# A helical minibinder for a PhiE125 gp8 family protein

The target was a PhiE125 gp8 family phage protein from Hyphomonadaceae, possibly a single domain of it. The site where the two-helix minibinder started combined aliphatic side chains, acidic groups and exposed backbone. Every structure and outcome here came from computation, with nothing measured at the bench.

Target sequence: MNNLTVISPPDGEALSLGAAKDYLRIGHAGEDELVTGLIASARARLEAETGLALLTRTVKRWFDRWPSGVTRTGMRLVPGPASALVSVETVDADGAAQLYTARFALSGGRLVALPSIPPGGNADVTFVTGFGAAADVPEDLVQALKRLVLAAYRRERGEALPDEVRDILAARRERRL

Starting binder: SSEEIKKNIKATINAMVGVNEEILKLVIKASEGDSPEIRERIAELEDILETKHKILKILVRMQ

Here is the predicted structure of the unmutated complex.
């Protein structure tokens, strides 16, 4: 299990309260707190299922050892889409922290060694990830959020994912580098 | 304040990203023709990065 820490969280949600209420056909404020909670839950689920961060944030992941791919094709940073590297830090045998940030670059959401650096040791990788602001989130993911909020609002029992959401996630999973 | 700490975290992150981008440009330039001046500038930027990283760690603990 890789540890994930949010260093700088996003403000707000990809799906606004107003947009969610429009989708649910709610014309009053009496359920605003409920719908706000459903939006947060839908976002958390979608991000977990996709490995994506919808709104831009800064996160840190800790690795006991480098994954085997980092020295060849690079390592895809999760959650994606990663847009900027903040730091790569290791702790040596004496407990001293060392920065190796200059030995890495991001290319297409993958952390790539420059030049070739053998894997080994621990690393704290801090990076910026997400699509941007709410307007920058792809429409299919916003639609998935809406459908998840609707399913939760209707208390659809026993549903792992609504069919429309399952189809959106399957399409994104089938894309490979 | 908590809001001030969050603002300083964001500013520190942005500064570190900028330093990283400059270092990457210089590393690429060095691969095309190494010079003592380029190596010295990279070292200066790495010192700045290390200082900002220490600051970031402190700010995150205060959060």
């Amino acid at each position: 299990m890789n540890n994930l820490t949010v260093i700088s969280p996003p403000d707000g949600e990809a799906l606004s309260l107003g947009a969610a209420k429009d989708y649910l056909r709610i014309g009053h404020a009496g359920e605003d707190e409920l719908v706000t909670g459903l939006i947060a839950s839908a976002r958390a689920r979608l991000e977990a299922e996709t490995g994506l961060a919808l709104l831009t944030r800064t996160v840190k992941r800790w690795f006991d050892r480098w994954p085997s791919g980092v020295t060849r094709t690079g390592m895809r940073l999760v959650p994606g889409p990663a847009s900027a590297l903040v730091s790569v830090e290791t702790v040596d045998a004496d407990g001293a922290a060392q920065l190796y940030t200059a030995r890495f670059a991001l290319s297409g959401g993958r952390l790539v060694a420059l030049p070739s650096i053998p894997p080994g040791g621990n690393a704290d990788v801090t990076f910026v990830t997400g699509f941007g602001a709410a307007a920058d989130v792809p429409e299919d993911l916003v639609q998935a959020l809406k459908r998840l909020v609707l399913a939760a609002y209707r208390r659809e029992r026993g549903e792992a994912l609504p069919d429309e959401v399952r189809d959106i996630l399957a399409a994104r999973r089938e894309r490979r580098l | 304040s908590s809001e001030e700490i969050k603002k300083n975290i964001k500013a520190t992150i942005n500064a570190m990203v900028g330093v990283n981008e400059e270092i990457l440009k210089l590393v690429i330039k060095a691969s095309e023709g190494d010079s003592p001046e380029i190596r010295e500038r990279i070292a200066e930027l790495e010192d700045i990065l290390e200082t900002k990283h220490k600051i970031l760690k402190i700010l995150v603990r205060m959060q």

Initially, binder I13, M16, V17, L49 and V60 rested against target T58, V86, A84, L99 and I7, respectively. Binder K10 and K57 formed salt bridges with target D11 and E89. Each design was made from the running best and compared with it.

## The surface around target V86 and E89

N20F+H53L+V60L was predicted to be harmless, with no real gain. Binder N20 had hydrogen-bonded to the backbone of target L85 and V86, H53 had bonded to target E89, and V60 had lain against target I7. None of the hydrophobic replacements found a lasting contact, and the binder adopted another pose, so the starting arrangement seemed to hold little advantage. The running best was unchanged.

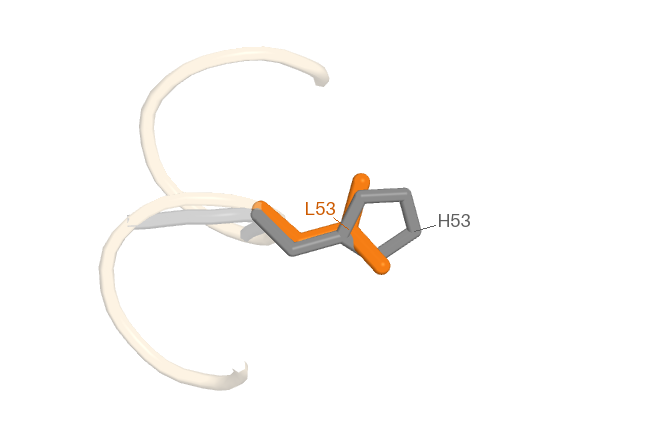
Binder H53L, with the old binder overlaid on the new pose and no target residue near enough to draw; close-ups show old side chains gray, new ones orange and target residues blue. In every panel, a dashed line is a polar contact in that particular model; the discussion ignores those that don't recur across predictions.

L24M+H53Q+K57L underperformed in silico and was dropped. Binder L24 had no stable partner, but H53 and K57 had both engaged target E89. Leucine cannot form a salt bridge, which may have mattered, although the variant could not be placed reliably enough to tell.

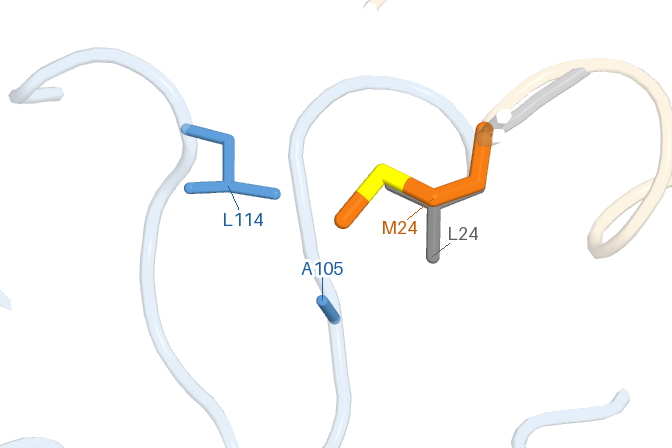
Binder L24M overlaid on the earlier pose, near target A105 and L114.

With M16F+E50D+K57R, computed binding went down. Binder M16 had rested on target V86, E50 had grazed target L99, and K57 had paired with target E89. Although both charges were preserved, the pose became uncertain and the cause stayed unclear. This design was also discarded.

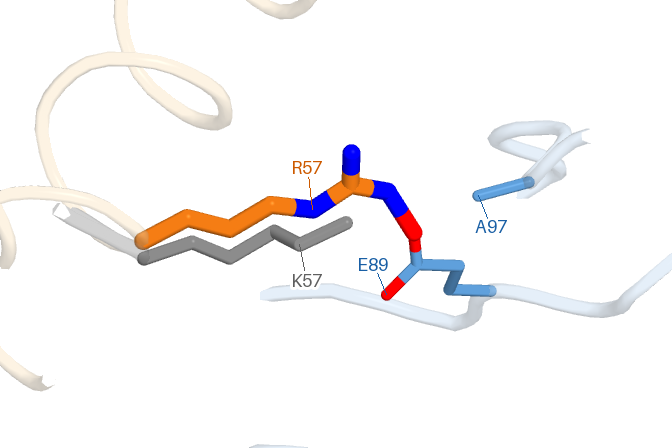
Binder K57R, with target E89 and A97.

## The second half of binder helix 1

K25R was predicted to be helpful and became the running best. The pose shifted, but neither lysine nor arginine held the target consistently, so the contacts did not explain the gain.

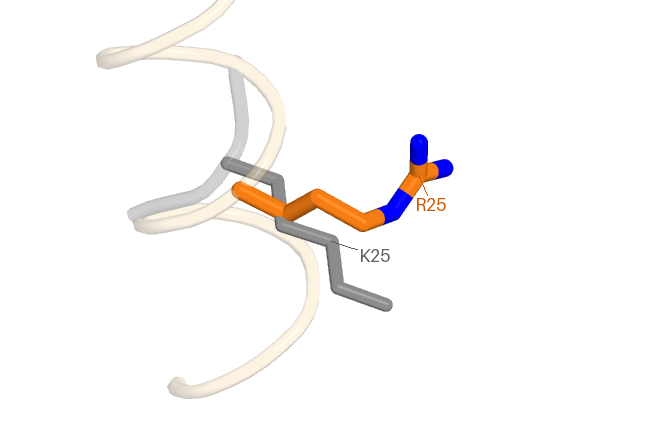
Binder K25R, with no target residue near enough to draw.

E21Q+V27R was predicted to strengthen binding greatly, and both substitutions were carried forward. Neither original residue had a lasting contact. In another shifted pose, binder Q21 brushed target R43, while binder R27 hydrogen-bonded to the backbone of target A48, formed a salt bridge with E49 and lay against L177, despite the like charge of target R173 nearby. Arginine offers a long aliphatic stem and a hydrogen-bonding tip, which plausibly suited this mixed surface, though Q21 may have contributed.

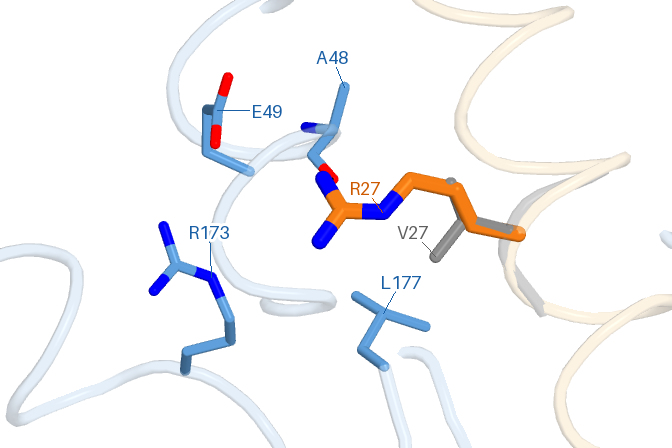
Binder V27R, with the old binder overlaid on the new pose beside target A48, E49, R173 and L177.

Computed binding went up with G18A+S31L+I58R, the next running best. Binder S31 had touched target R176, and the larger leucine also reached target V78. Binder positions 18 and 58 stayed out of steady contact, although alanine generally stabilizes a helix better than glycine. Either effect could have helped.

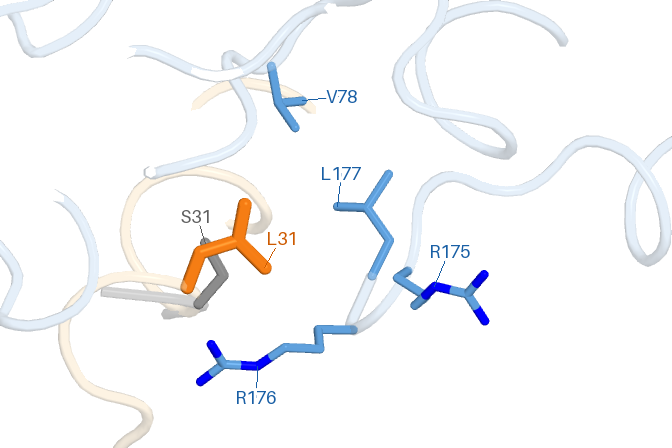
Binder S31L, with target V78, R175, R176 and L177.

L24Q+I28L+L31S left predicted binding about level and was not adopted. Binder L24 had rested on target L4 and A48, I28 on target R61 and V78, and L31 on target V78 and R176. All of this packing vanished in a different pose, where binder Q24 skimmed target A102 and F104. The tie therefore said little about those contacts in the original pose.

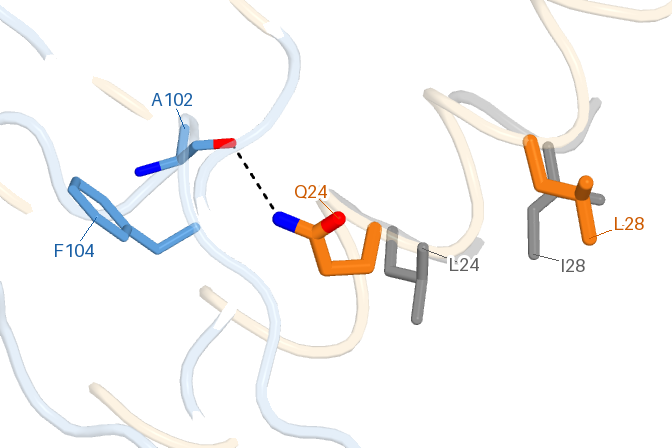
Binder L24Q+I28L, with the old binder overlaid on the new pose near target A102 and F104.

## The target's two termini and the helix around A48

R25P+K29R+L31K was computed to be strongly unfavorable and was set aside. Binder R25 had by now been hydrogen-bonding to target M1 and N3, whereas proline only grazed N2 and L4. Proline lacks a backbone NH and distorts helices, making it a likely culprit. Binder position 29 remained marginal, K31 traded packing on target V78 and R176 for contact with L177, including a backbone hydrogen bond, and binder R27 lost L177.

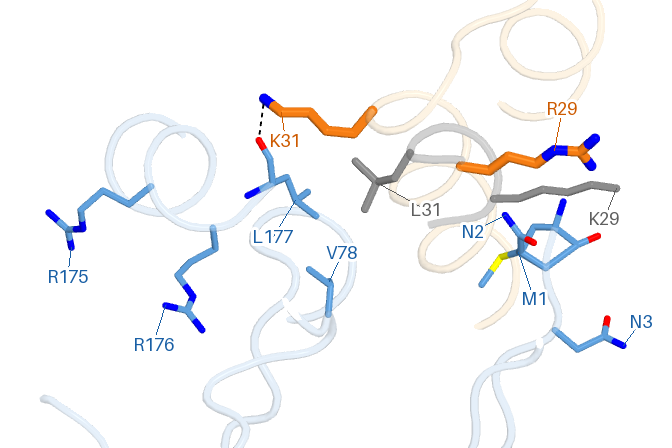
Binder L31K+K29R, with target M1, N2, N3, V78, R176 and L177.

N20L+R25K+L31G was computed to be neutral, leaving the running best in place. Binder L20 lay against target A44 and R45 as asparagine had, and K25 retained a backbone hydrogen bond with target N3 while also bonding to N2. Binder G31 gave up the leucine's packing and I28 lost target R61, but K29 gained target M1. Leucine at binder position 31 thus appeared dispensable in this combination.

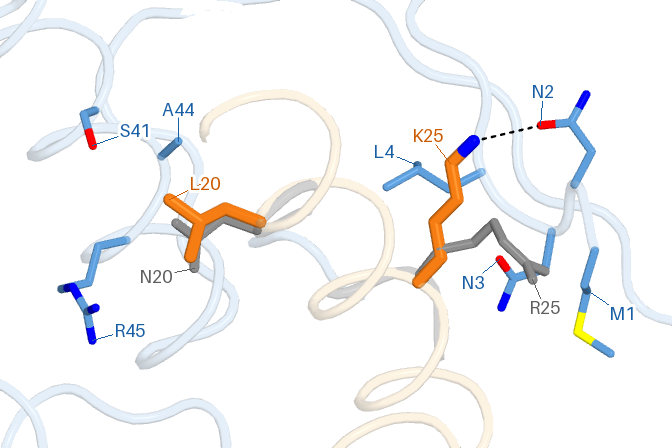
Binder R25K+N20L, with target N2, N3, L4, A44 and R45.

R27Y alone was predicted to weaken binding sharply and was rejected. Binder R27 had engaged target A48, E49 and L177, but tyrosine only brushed the first two. The pose shifted, separating binder V17 from target S41 and binder I28 from target R61. This single substitution suggested that a rigid, neutral ring could not reproduce arginine's flexible reach and hydrogen bonding.

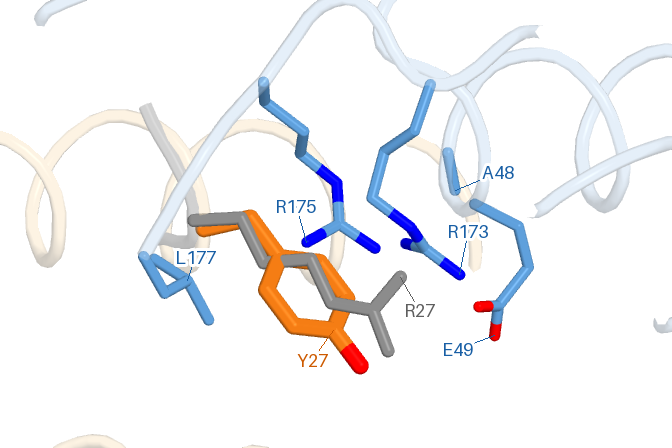
Binder R27Y, with target A48, E49, R173 and L177.

## Binder helix 2 and the neighboring face of helix 1

M16I+K52A+H53E outperformed the running best in silico and replaced it. Binder position 16 still only skimmed target S41, and position 52 had no steady partner. Binder H53 had hydrogen-bonded to the backbone of target E156, while E53 formed a salt bridge with target R45. That charge pairing was a plausible, though not isolated, source of the gain, which came even as binder V17 lost target S41 and binder R27 lost its salt bridge to target E49.

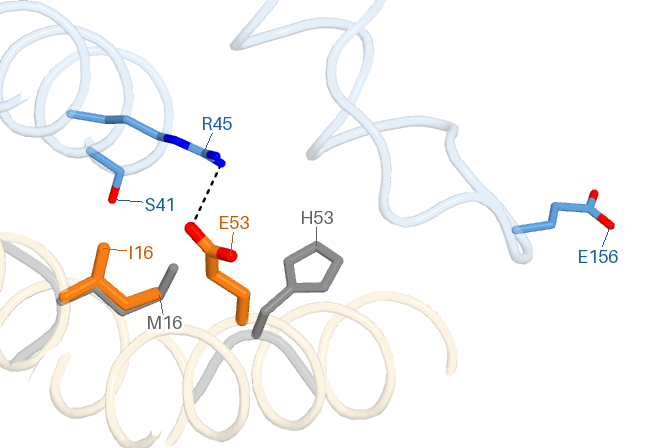
Binder H53E+M16I, with target S41, R45 and E156.

Computed binding fell steeply with I13N+K57N+R61K, which was not kept. Binder I13 had covered target G37, K57 had lain along target R155 despite their like charges, and binder R61 had no lasting contact. The variant had no dependable pose. Shorter, polar asparagines may have removed useful nonpolar contact from both helices.

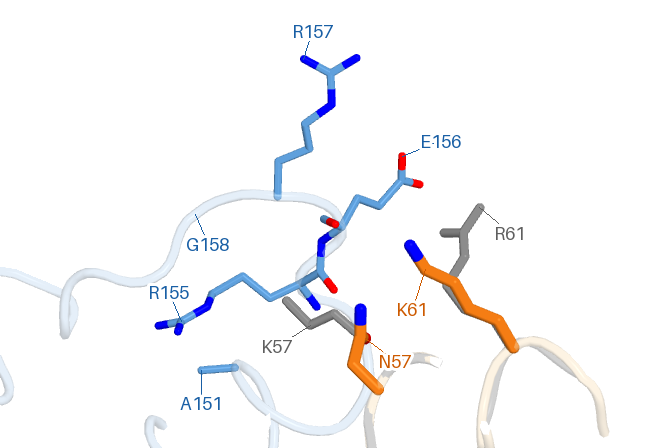
Binder K57N+R61K overlaid on the earlier pose, near target R155, E156 and R157.

## The ends of the interface and the patch around target L177

K10P+L31F+L56I was predicted to be very harmful and was discarded. Binder P10 lost lysine's slight contact with target E33, and position 56 still grazed target L38. Binder F31 kept none of leucine's packing against target V78, R176 and L177. Binder R25 also lost a hydrogen bond to target N3, although R27 regained its salt bridge with target E49. A proline within the helix or an ill-fitting ring could each explain the decline.

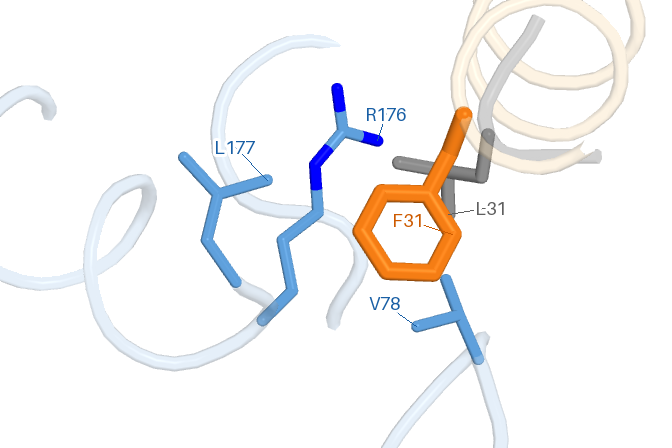
Binder L31F, with target V78, R176 and L177.

R27K+K29R+K57R made little difference to computed binding, so the running best stood. Binder K27 preserved the hydrogen bond to target A48 and the contact with L177, suggesting that lysine could do arginine's job. Binder R29 remained peripheral, while R57 stayed against target R155 and added a bond to the E156 backbone. Binder R25 exchanged a hydrogen bond to target N3 for packing against L4.

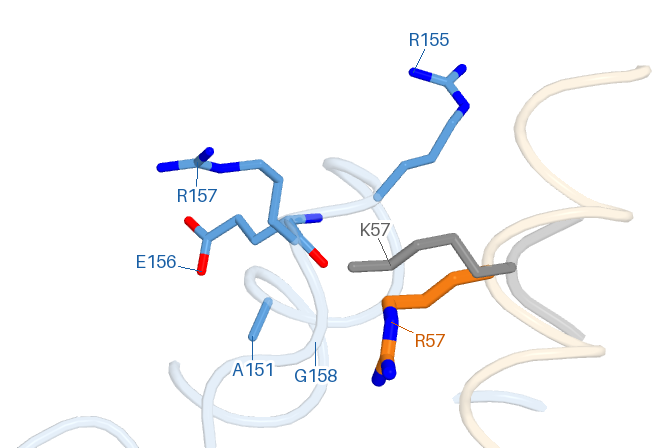
Binder K57R, with target R155, E156, R157 and G158.

R25K+R27V+L31S underperformed badly in silico and was dropped. Binder K25 lost the hydrogen bonds to target N3, V27 only grazed target A48, and S31 had no steady contact. In the shifted pose, binder I23 reached target A48 and binder L24 and I28 met target L4, while K57 left target R155. R25K and L31S had each appeared in neutral designs, which pointed tentatively to valine, a side chain too short and nonpolar to replace arginine.

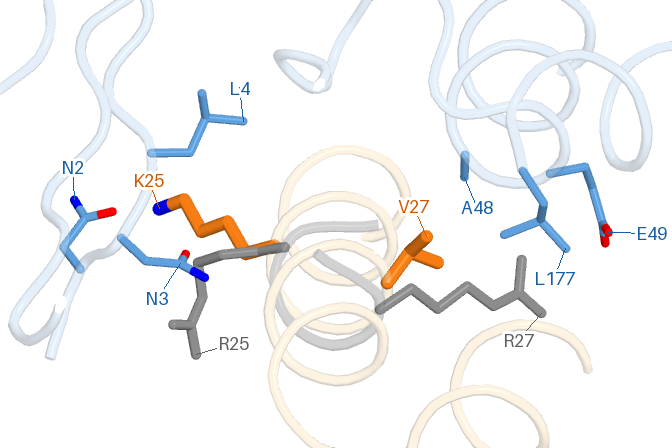
Binder R25K+R27V, with target N3, L4, A48, E49 and L177.

L24A+R27Q was computed to be highly unfavorable and was not retained. Binder L24 and R27 had both contacted target A48, and no reliable pose emerged without them. Alanine offers less nonpolar surface, and glutamine is shorter than arginine and uncharged, so either could have been responsible.

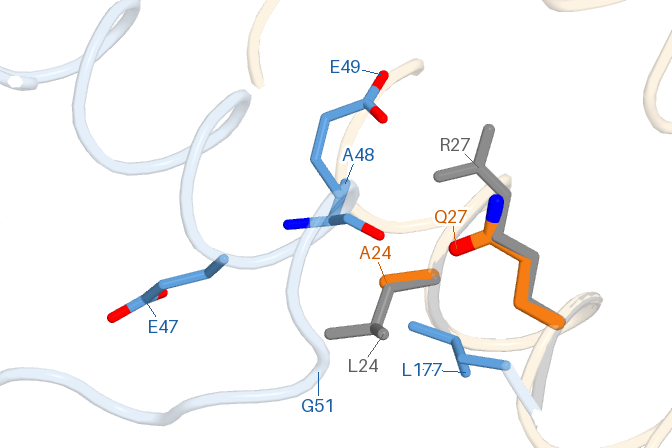
Binder R27Q+L24A overlaid on the earlier pose, near target A48, E49 and L177.

## What the target asks of a binder

The overall best design combined M16I+G18A+E21Q+K25R+V27R+S31L+K52A+H53E+I58R. It far outperformed the start in silico, with a confidently predicted interface on a different part of the target.

Final binder: SSEEIKKNIKATINAIVAVNQEILRLRIKALEGDSPEIRERIAELEDILETAEKILKRLVRMQ

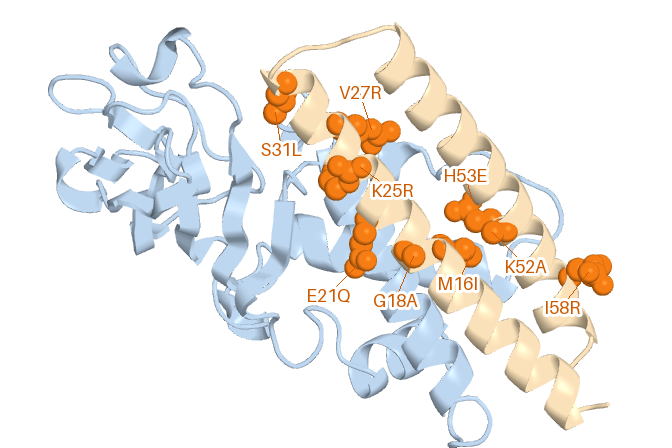
The final complex, with the target pale blue, the binder pale orange and side chains differing from the start as orange spheres.

The predictions most clearly favored a long, flexible, basic side chain at binder position 27, arginine or lysine, bonding to the backbone of target A48 and resting against L177. Its salt bridge to target E49 appeared optional. Arginine or lysine also suited binder position 25, beside the target's N terminus.

In the modelled interface, binder I13, V17, N20 and L24 covered the small target residues G37, A40, A44 and A48, and leucine was tolerated at binder position 20. Binder I28 and L31 met target V78, and binder V60 met target L34. Acidic binder residues E32 and E53 complemented target R61 and R45, while a long side chain at binder position 57 lay along target R155. Most of these positions were not tested individually.

The predictions argued most directly against tyrosine at binder position 27. On evidence from combined substitutions, they also favored avoiding valine or glutamine there, proline within helix 1, phenylalanine or lysine at position 31, and shorter side chains at positions 13, 24 and 57.